Mutational analysis of a minibinder against a Micrococcaceae flavin-nucleotide-binding protein

A tryptophan on a β-strand is the most distinctive residue of the site examined here, on a flavin-nucleotide-binding protein from Micrococcaceae. The site also takes in neighbouring strands, a short helix and the target's N-terminal loop.

Target sequence: MMFEHPENKPVLTLTEEQCRKLLDNTRHGRFAFADGPKIEIFPINYVRDGDLLYFRTAPGSKLAAAEHGLDVAFETDGILPEQAWSVVVRGVARMVTDTAELDHVRQLGIAPWVPTLKDFFASISIEELSGRHFIFGRQPERDEDGGFRYDPDLKTSEPPRHPDTSRLSRHDGSAN

Starting design, a two-helix minibinder of 63 residues: MSKREELEEILEDLSEAEEKLKEIYQDNKDSDDKEFLELVDDAIFAVIGASLRVMRLIRALNS

Predicted structure:
Amino acid sequence: MMFEHPENKPVLTLTEEQCRKLLDNTRHGRFAFADGPKIEIFPINYVRDGDLLYFRTAPGSKLAAAEHGLDVAFETDGILPEQAWSVVVRGVARMVTDTAELDHVRQLGIAPWVPTLKDFFASISIEELSGRHFIFGRQPERDEDGGFRYDPDLKTSEPPRHPDTSRLSRHDGSAN
Amino acid sequence: MSKREELEEILEDLSEAEEKLKEIYQDNKDSDDKEFLELVDDAIFAVIGASLRVMRLIRALNS
Repeated sequence: MMFEHPENKPVLTLTEEQCRKLLDNTRHGRFAFADGPKIEIFPINYVRDGDLLYFRTAPGSKLAAAEHGLDVAFETDGILPEQAWSVVVRGVARMVTDTAELDHVRQLGIAPWVPTLKDFFASISIEELSGRHFIFGRQPERDEDGGFRYDPDLKTSEPPRHPDTSRLSRHDGSAN
Repeated sequence: MSKREELEEILEDLSEAEEKLKEIYQDNKDSDDKEFLELVDDAIFAVIGASLRVMRLIRALNS
């Protein structure tokens, strides 16, 4: 299941399967919810297990959102020299309290957010998935057909340079 | 070689590995069973994940 961009289209809408595979290969993102009139957003460390994202959190507003079963959003992304992606999950946050579920979640290896605090576990149900994949060129073209967004942490005017470090063909065109 | 140069070289090697795995997938998409293709697809996504982690190492050297 590869990212197959239509010709001259630098932005691809991801399938749910592609989104799930990306969620399996990253470990942190942003957790967002409404807290009265405010929208809160916090970084979390997480692991996907089936239709749930599990995360570890200290006492505070993140845990309170899970205790109250709020509707939430989660976002993660990755940025590489020639490609980037983002995935958004919408669902419901819940606190993990069942002993068997806690035992299972402890085996998933979720990194602690801060090393010195006791943590709780929460889950986000995956009720909606959406994502996009982007390809980069030598220099971004003008956006005539659709948005192409750059992560502010990356250069937006040219792709990273790569030294030619791929293995040269062994024995092709050279003696031995 | 500096740590940055070594990590940049690893990132290039991971990009090449990703492309080779994609070629294997395409060459076998019609002739192999579903299990092999699933394993190749899983390997592709794992390499993408490794590339992201190497990028984070490179960024850490700048901070």

All structures and outcomes below were predicted by computation and, though plausible, have not been verified by measurement.

1. The E12A variant's predicted affinity stayed level with that of the starting design, which remained the current lead. Neither design could be placed reliably on the target, so the loss of this helix 1 charge had no structural interpretation.

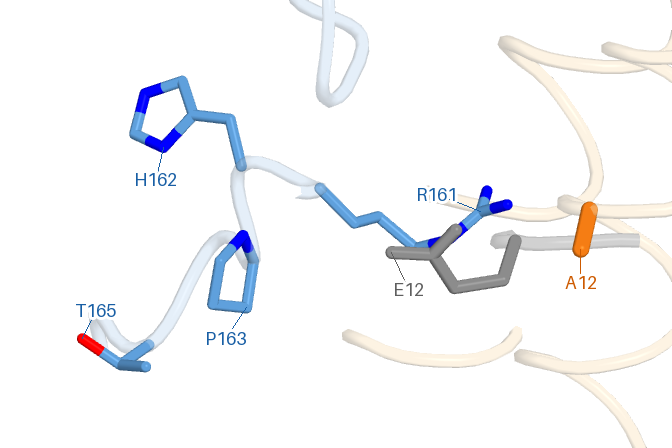
E12A with target R161, H162, P163 and T165, showing the old side chain in gray, the new one in orange and target residues in blue. These views use one predicted model apiece and draw its polar contacts as dashes; the text follows the consensus of the predictions, so the two can differ.

2. When L52F was made in helix 2, modelled binding stayed about the same. The larger, aromatic side chain left the binder without a defined position.

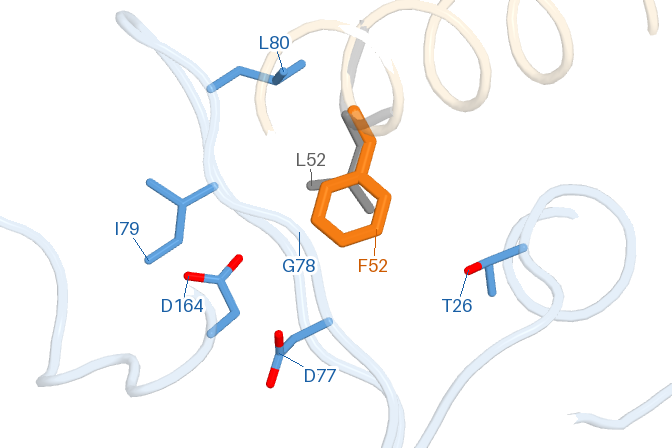
L52F with target T26 and D77 to L80, the old binder overlaid on the new pose.

3. The mutation R56K was computed to be neutral for binding. It conserved a positive charge on helix 2, and the binding mode remained uncertain.

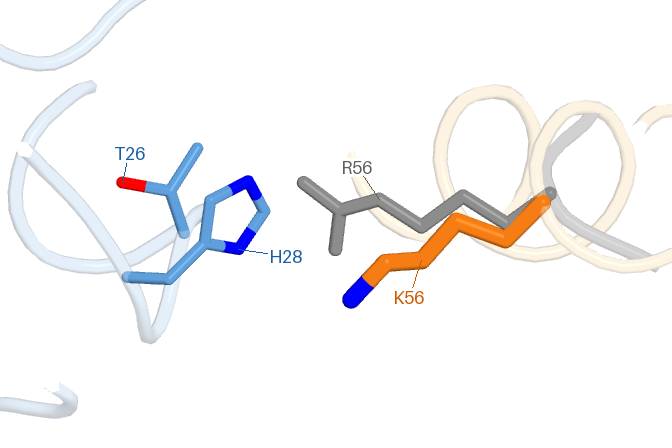
R56K with target T26 and H28.

4. Swapping in F45H left a binder predicted to be weaker. Histidine made this helix 2 position more polar, but without a dependable model of either complex, no contact could explain the decline.

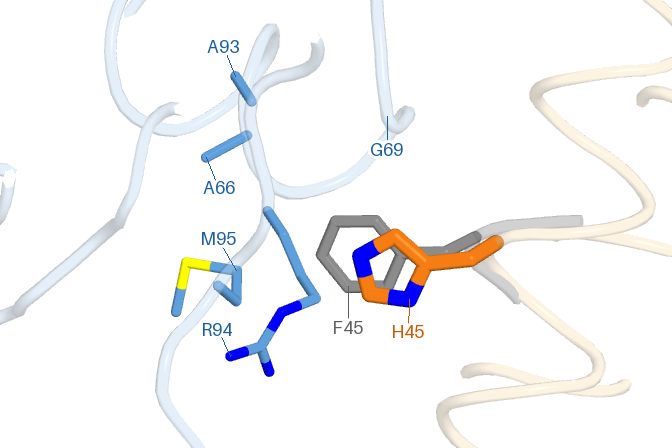
F45H with target A66, G69 and A93 to M95, the old binder overlaid on the new pose.

5. The I48L variant's predicted affinity rose above that of the current lead. A well-defined pose appeared, with L48 of helix 2 resting against target F3 and W85. Leucine branches farther from the backbone than isoleucine and favors helices more, so both fit against these rings and helix stability may have contributed. I48L was carried forward.

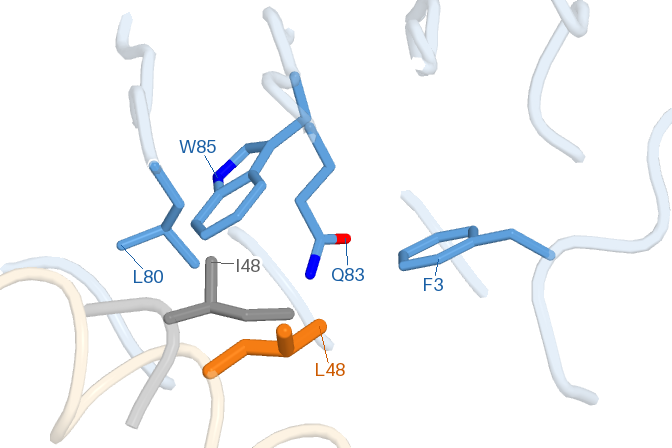
I48L with target F3, L80, Q83 and W85.

6. With F45L, modelled binding held steady. The phenylalanine had contacted target F3, Q18, K21 and L22, whereas leucine, in a shifted pose, met M1, K21 and N25 and made a backbone hydrogen bond to N25. Binder D41 and I44 also engaged target M1, and binder K29 paired with target E4, possibly offsetting the lost ring.

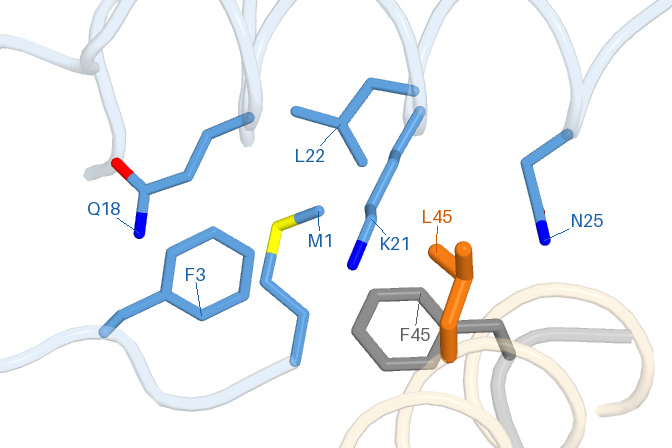
F45L with target M1, F3, Q18, K21, L22 and N25.

7. For R59Q, the computed verdict was neutral. Neither arginine nor glutamine held a persistent target contact from this position late in helix 2.

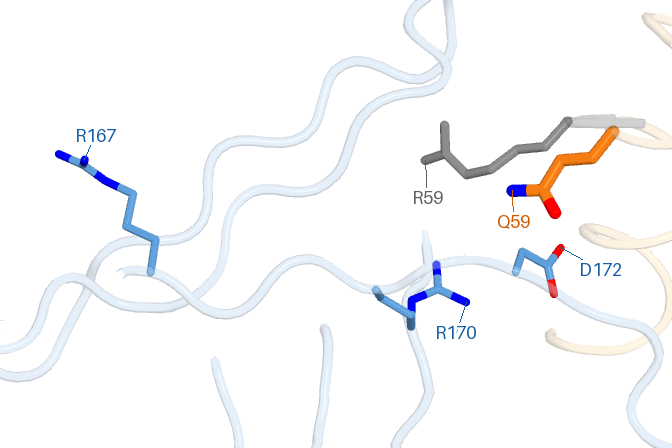
R59Q with target R167, R170 and D172.

8. Introducing F45Y gave a binder expected to be stronger. Tyrosine preserved the packing against target F3, K21 and L22, though not Q18. A ring with a polar tip may suit this partly hydrophobic, partly polar surface, although no new hydrogen bond appeared to account for the gain. This variant became the current lead.

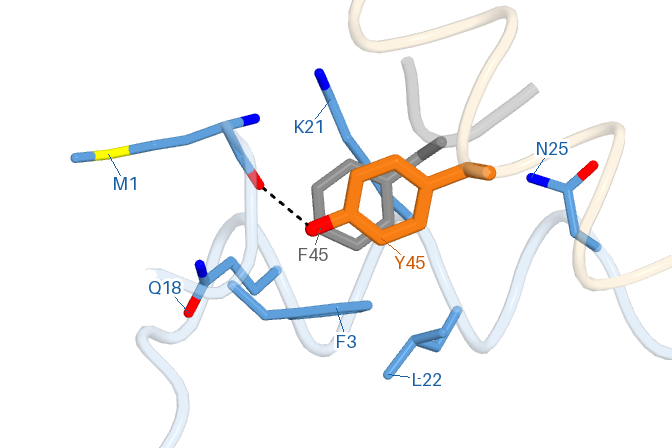
F45Y with target F3, Q18, K21 and L22.

9. The R53K variant's predicted affinity roughly matched that of the current lead. Binder R53, on helix 2, had lain near the similarly charged target R27, while lysine made no stable contact. Any repulsion relieved was apparently minor.

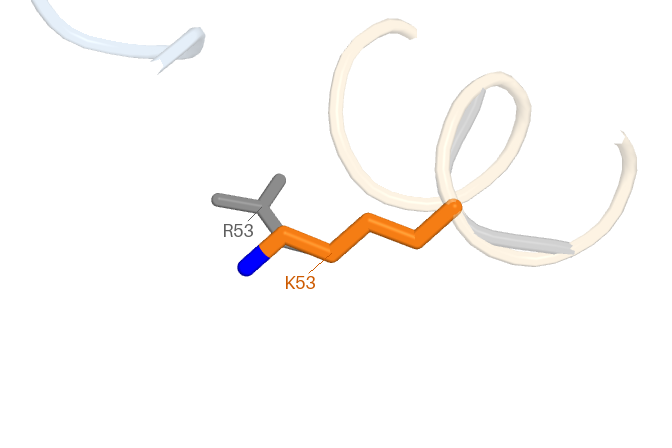
R53K, the old binder overlaid on the new pose, with no target residue near enough to draw.

10. When K29A was made in the loop between the helices, modelled binding was essentially unchanged. Alanine removed a salt bridge to target E4, suggesting that this pair contributed little, as is common for charges exposed to water.

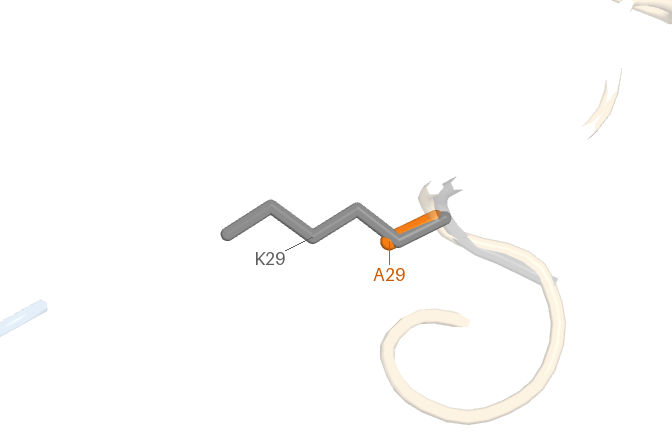
K29A, the old binder overlaid on the new pose, with no target residue near enough to draw.

11. G49D was computed to destabilize binding. Both glycine and aspartate at this helix 2 position only grazed target N25. Binder Y45 gained a backbone hydrogen bond to N25 and binder L52 reached target I79, so the contacts offered no clear explanation. Placing a carboxylate near the interface without a charged partner may have been costly.

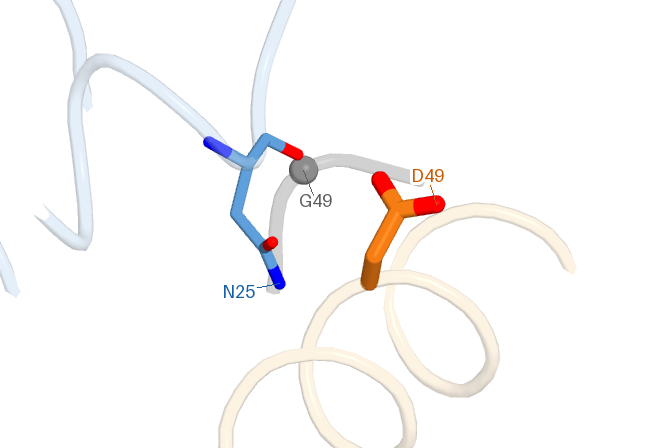
G49D with target N25.

12. Swapping in D41L/R56T, both on helix 2, left a binder predicted to be about equally good. Position 41 exchanged a salt bridge with target K21 for packing against M1, M2 and K21. Position 56 lost a marginal contact with target H28, while binder R59 gained a hydrogen bond to the target I79 backbone. These gains and losses may have cancelled.

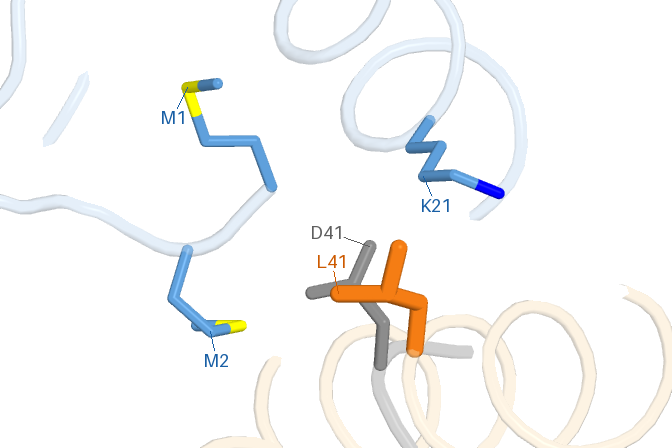
D41L with target M1, M2 and K21.

13. The Y25A/Y45F variant's predicted affinity sank below that of the current lead. Truncating Y25 on helix 1 removed its packing against target M2, while F45 contacted target M2, F3, Q18, K21 and L22. The decline agreed with the earlier preference for tyrosine at position 45, but the effects of the two mutations could not be separated.

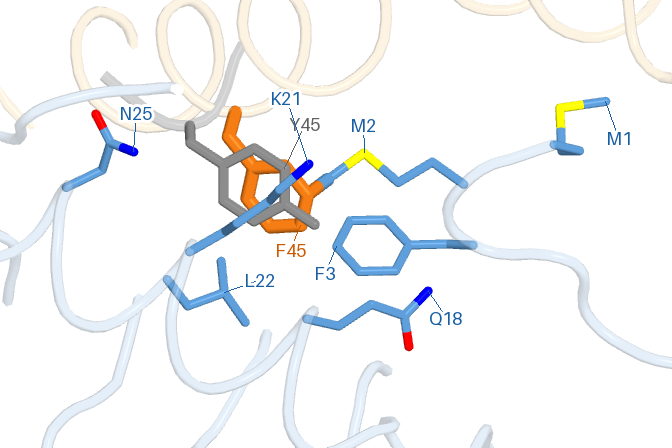
Y45F with target M2, F3, Q18, K21 and L22.

14. With E5F/R56Q, modelled binding stayed where it was. Position 5 on helix 1 had no lasting target contact in either form, and glutamine at position 56 brushed target H28 as lightly as arginine had.

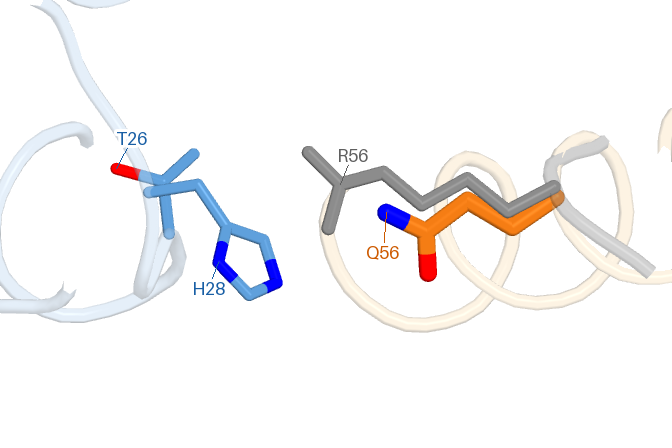
R56Q with target T26 and H28.

15. L52N was computed to stabilize binding. Leucine had packed against target G78, L80 and W85, whereas asparagine lightly touched these along with T26, H28, D77 and I79. Elsewhere, binder Y45 and M55 gained packing against target Q18 and L80, respectively, and binder R59 hydrogen-bonded to the target I79 backbone. A small amide may have suited the backbone groups of this strand and let helix 2 settle more closely. L52N joined the current lead.

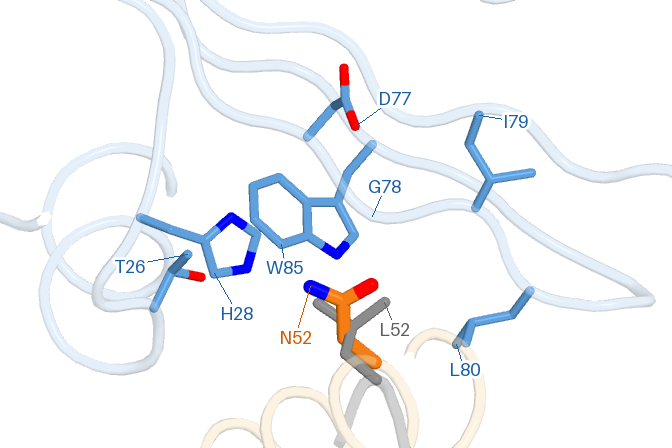
L52N with target T26, H28, D77 to L80 and W85.

16. Introducing D41E/R56A produced a binder expected to be weaker. Glutamate kept the salt bridge to target K21 and packed against M2 and K21, but it lost aspartate's packing and hydrogen bond with M1 and approached the like-charged target E17. Alanine removed the hydrogen bond and packing that R56 now made with target H28. Either mutation, or both, could have been responsible.

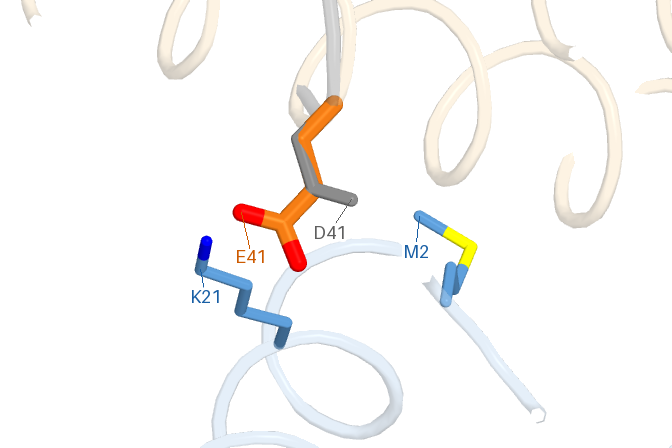
D41E with target M2 and K21, the old binder overlaid on the new pose.

17. The Q26F/L57K variant's predicted affinity exceeded that of the current lead. Q26 on helix 1 had skimmed target E4, but neither F26 nor either residue at position 57 on helix 2 made a stable contact. The pose moved, bringing binder R59 against target I79 and breaking the hydrogen bond from binder R56 to target H28. These changes did not clearly explain the gain, and both mutations were retained as a pair.

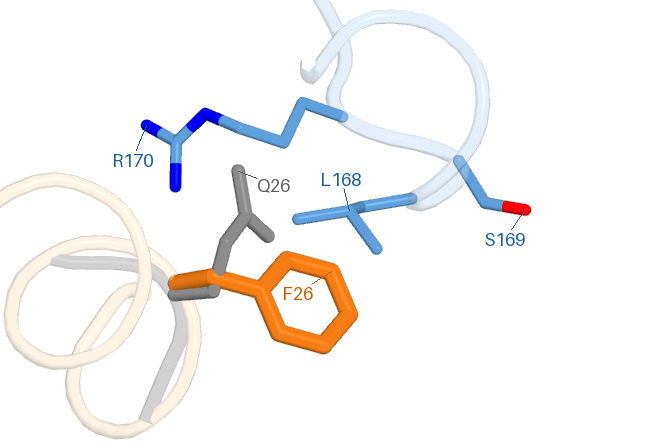
Q26F with target L168, S169 and R170, the old binder overlaid on the new pose.

18. When L37I was made in helix 2, modelled binding went up. Neither side chain engaged the target consistently, so the effect was probably indirect. In a shifted pose, binder Y25 hydrogen-bonded to the target M2 backbone, while target E4 gained packing from binder F26 and a salt bridge from binder K29. L37I was carried forward.

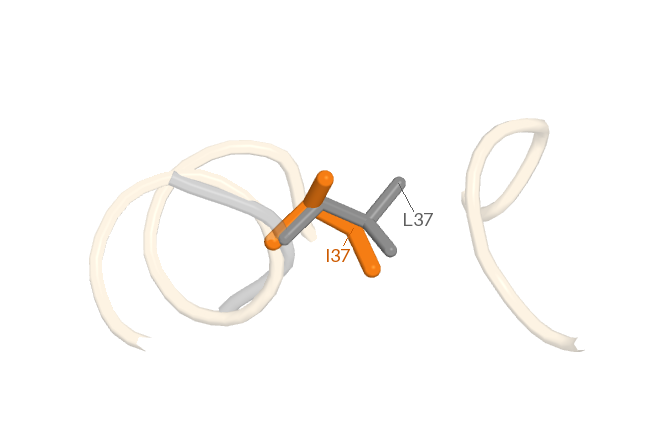
L37I, with no target residue near enough to draw.

19. For E19R, the computed effect on binding was neutral. The pose moved with this charge reversal on helix 1, but neither residue held a target contact, and the current lead was kept.

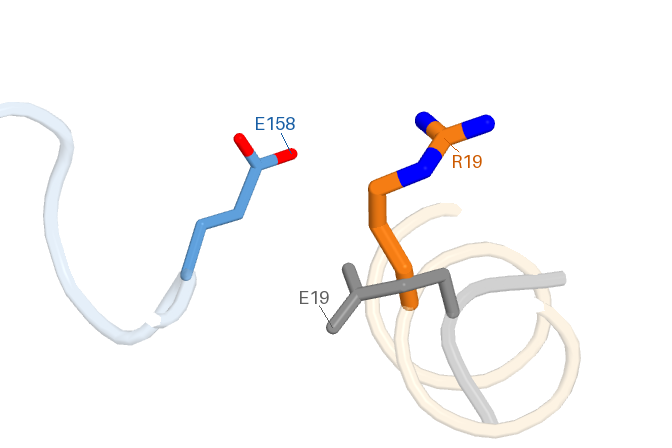
E19R with target E158.

The best design overall was variant 18, which carried Q26F/L37I/F45Y/I48L/L52N/L57K. It was predicted to bind far better than the starting design, through a confidently modelled interface.

Final sequence: MSKREELEEILEDLSEAEEKLKEIYFDNKDSDDKEFIELVDDAIYAVLGASNRVMRKIRALNS

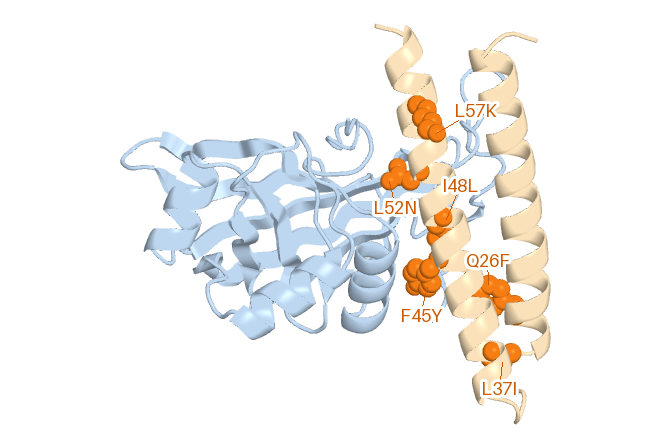
The final complex, with the target in pale blue, the binder in pale orange and side chains that differ from the start as orange spheres.

Taken together, the predictions favored a binder that held the target's N-terminal residues while laying helix 2 across its short helix and strands. Leucine was preferred to isoleucine at binder position 48, against target F3. Tyrosine was the best residue tried at position 45, where it ultimately packed against target M2, F3, K21 and L22 and hydrogen-bonded to the M1 backbone. Position 52 favored a small polar amide, which in the final model bonded to the target D77 backbone.

Supporting contacts, mostly not tested individually, surrounded these positions. Binder Y25, F26 and I44 offered hydrophobic surface to target M2, the acidic binder residues E38, D41 and D42 paired with target K21, and binder R56 and R59 reached target H28 and I79. Isoleucine was favored at binder position 37 despite having no direct contact. The predictions disfavored aspartate at position 49, histidine at position 45 in the starting design, and the paired mutations Y25A/Y45F and D41E/R56A.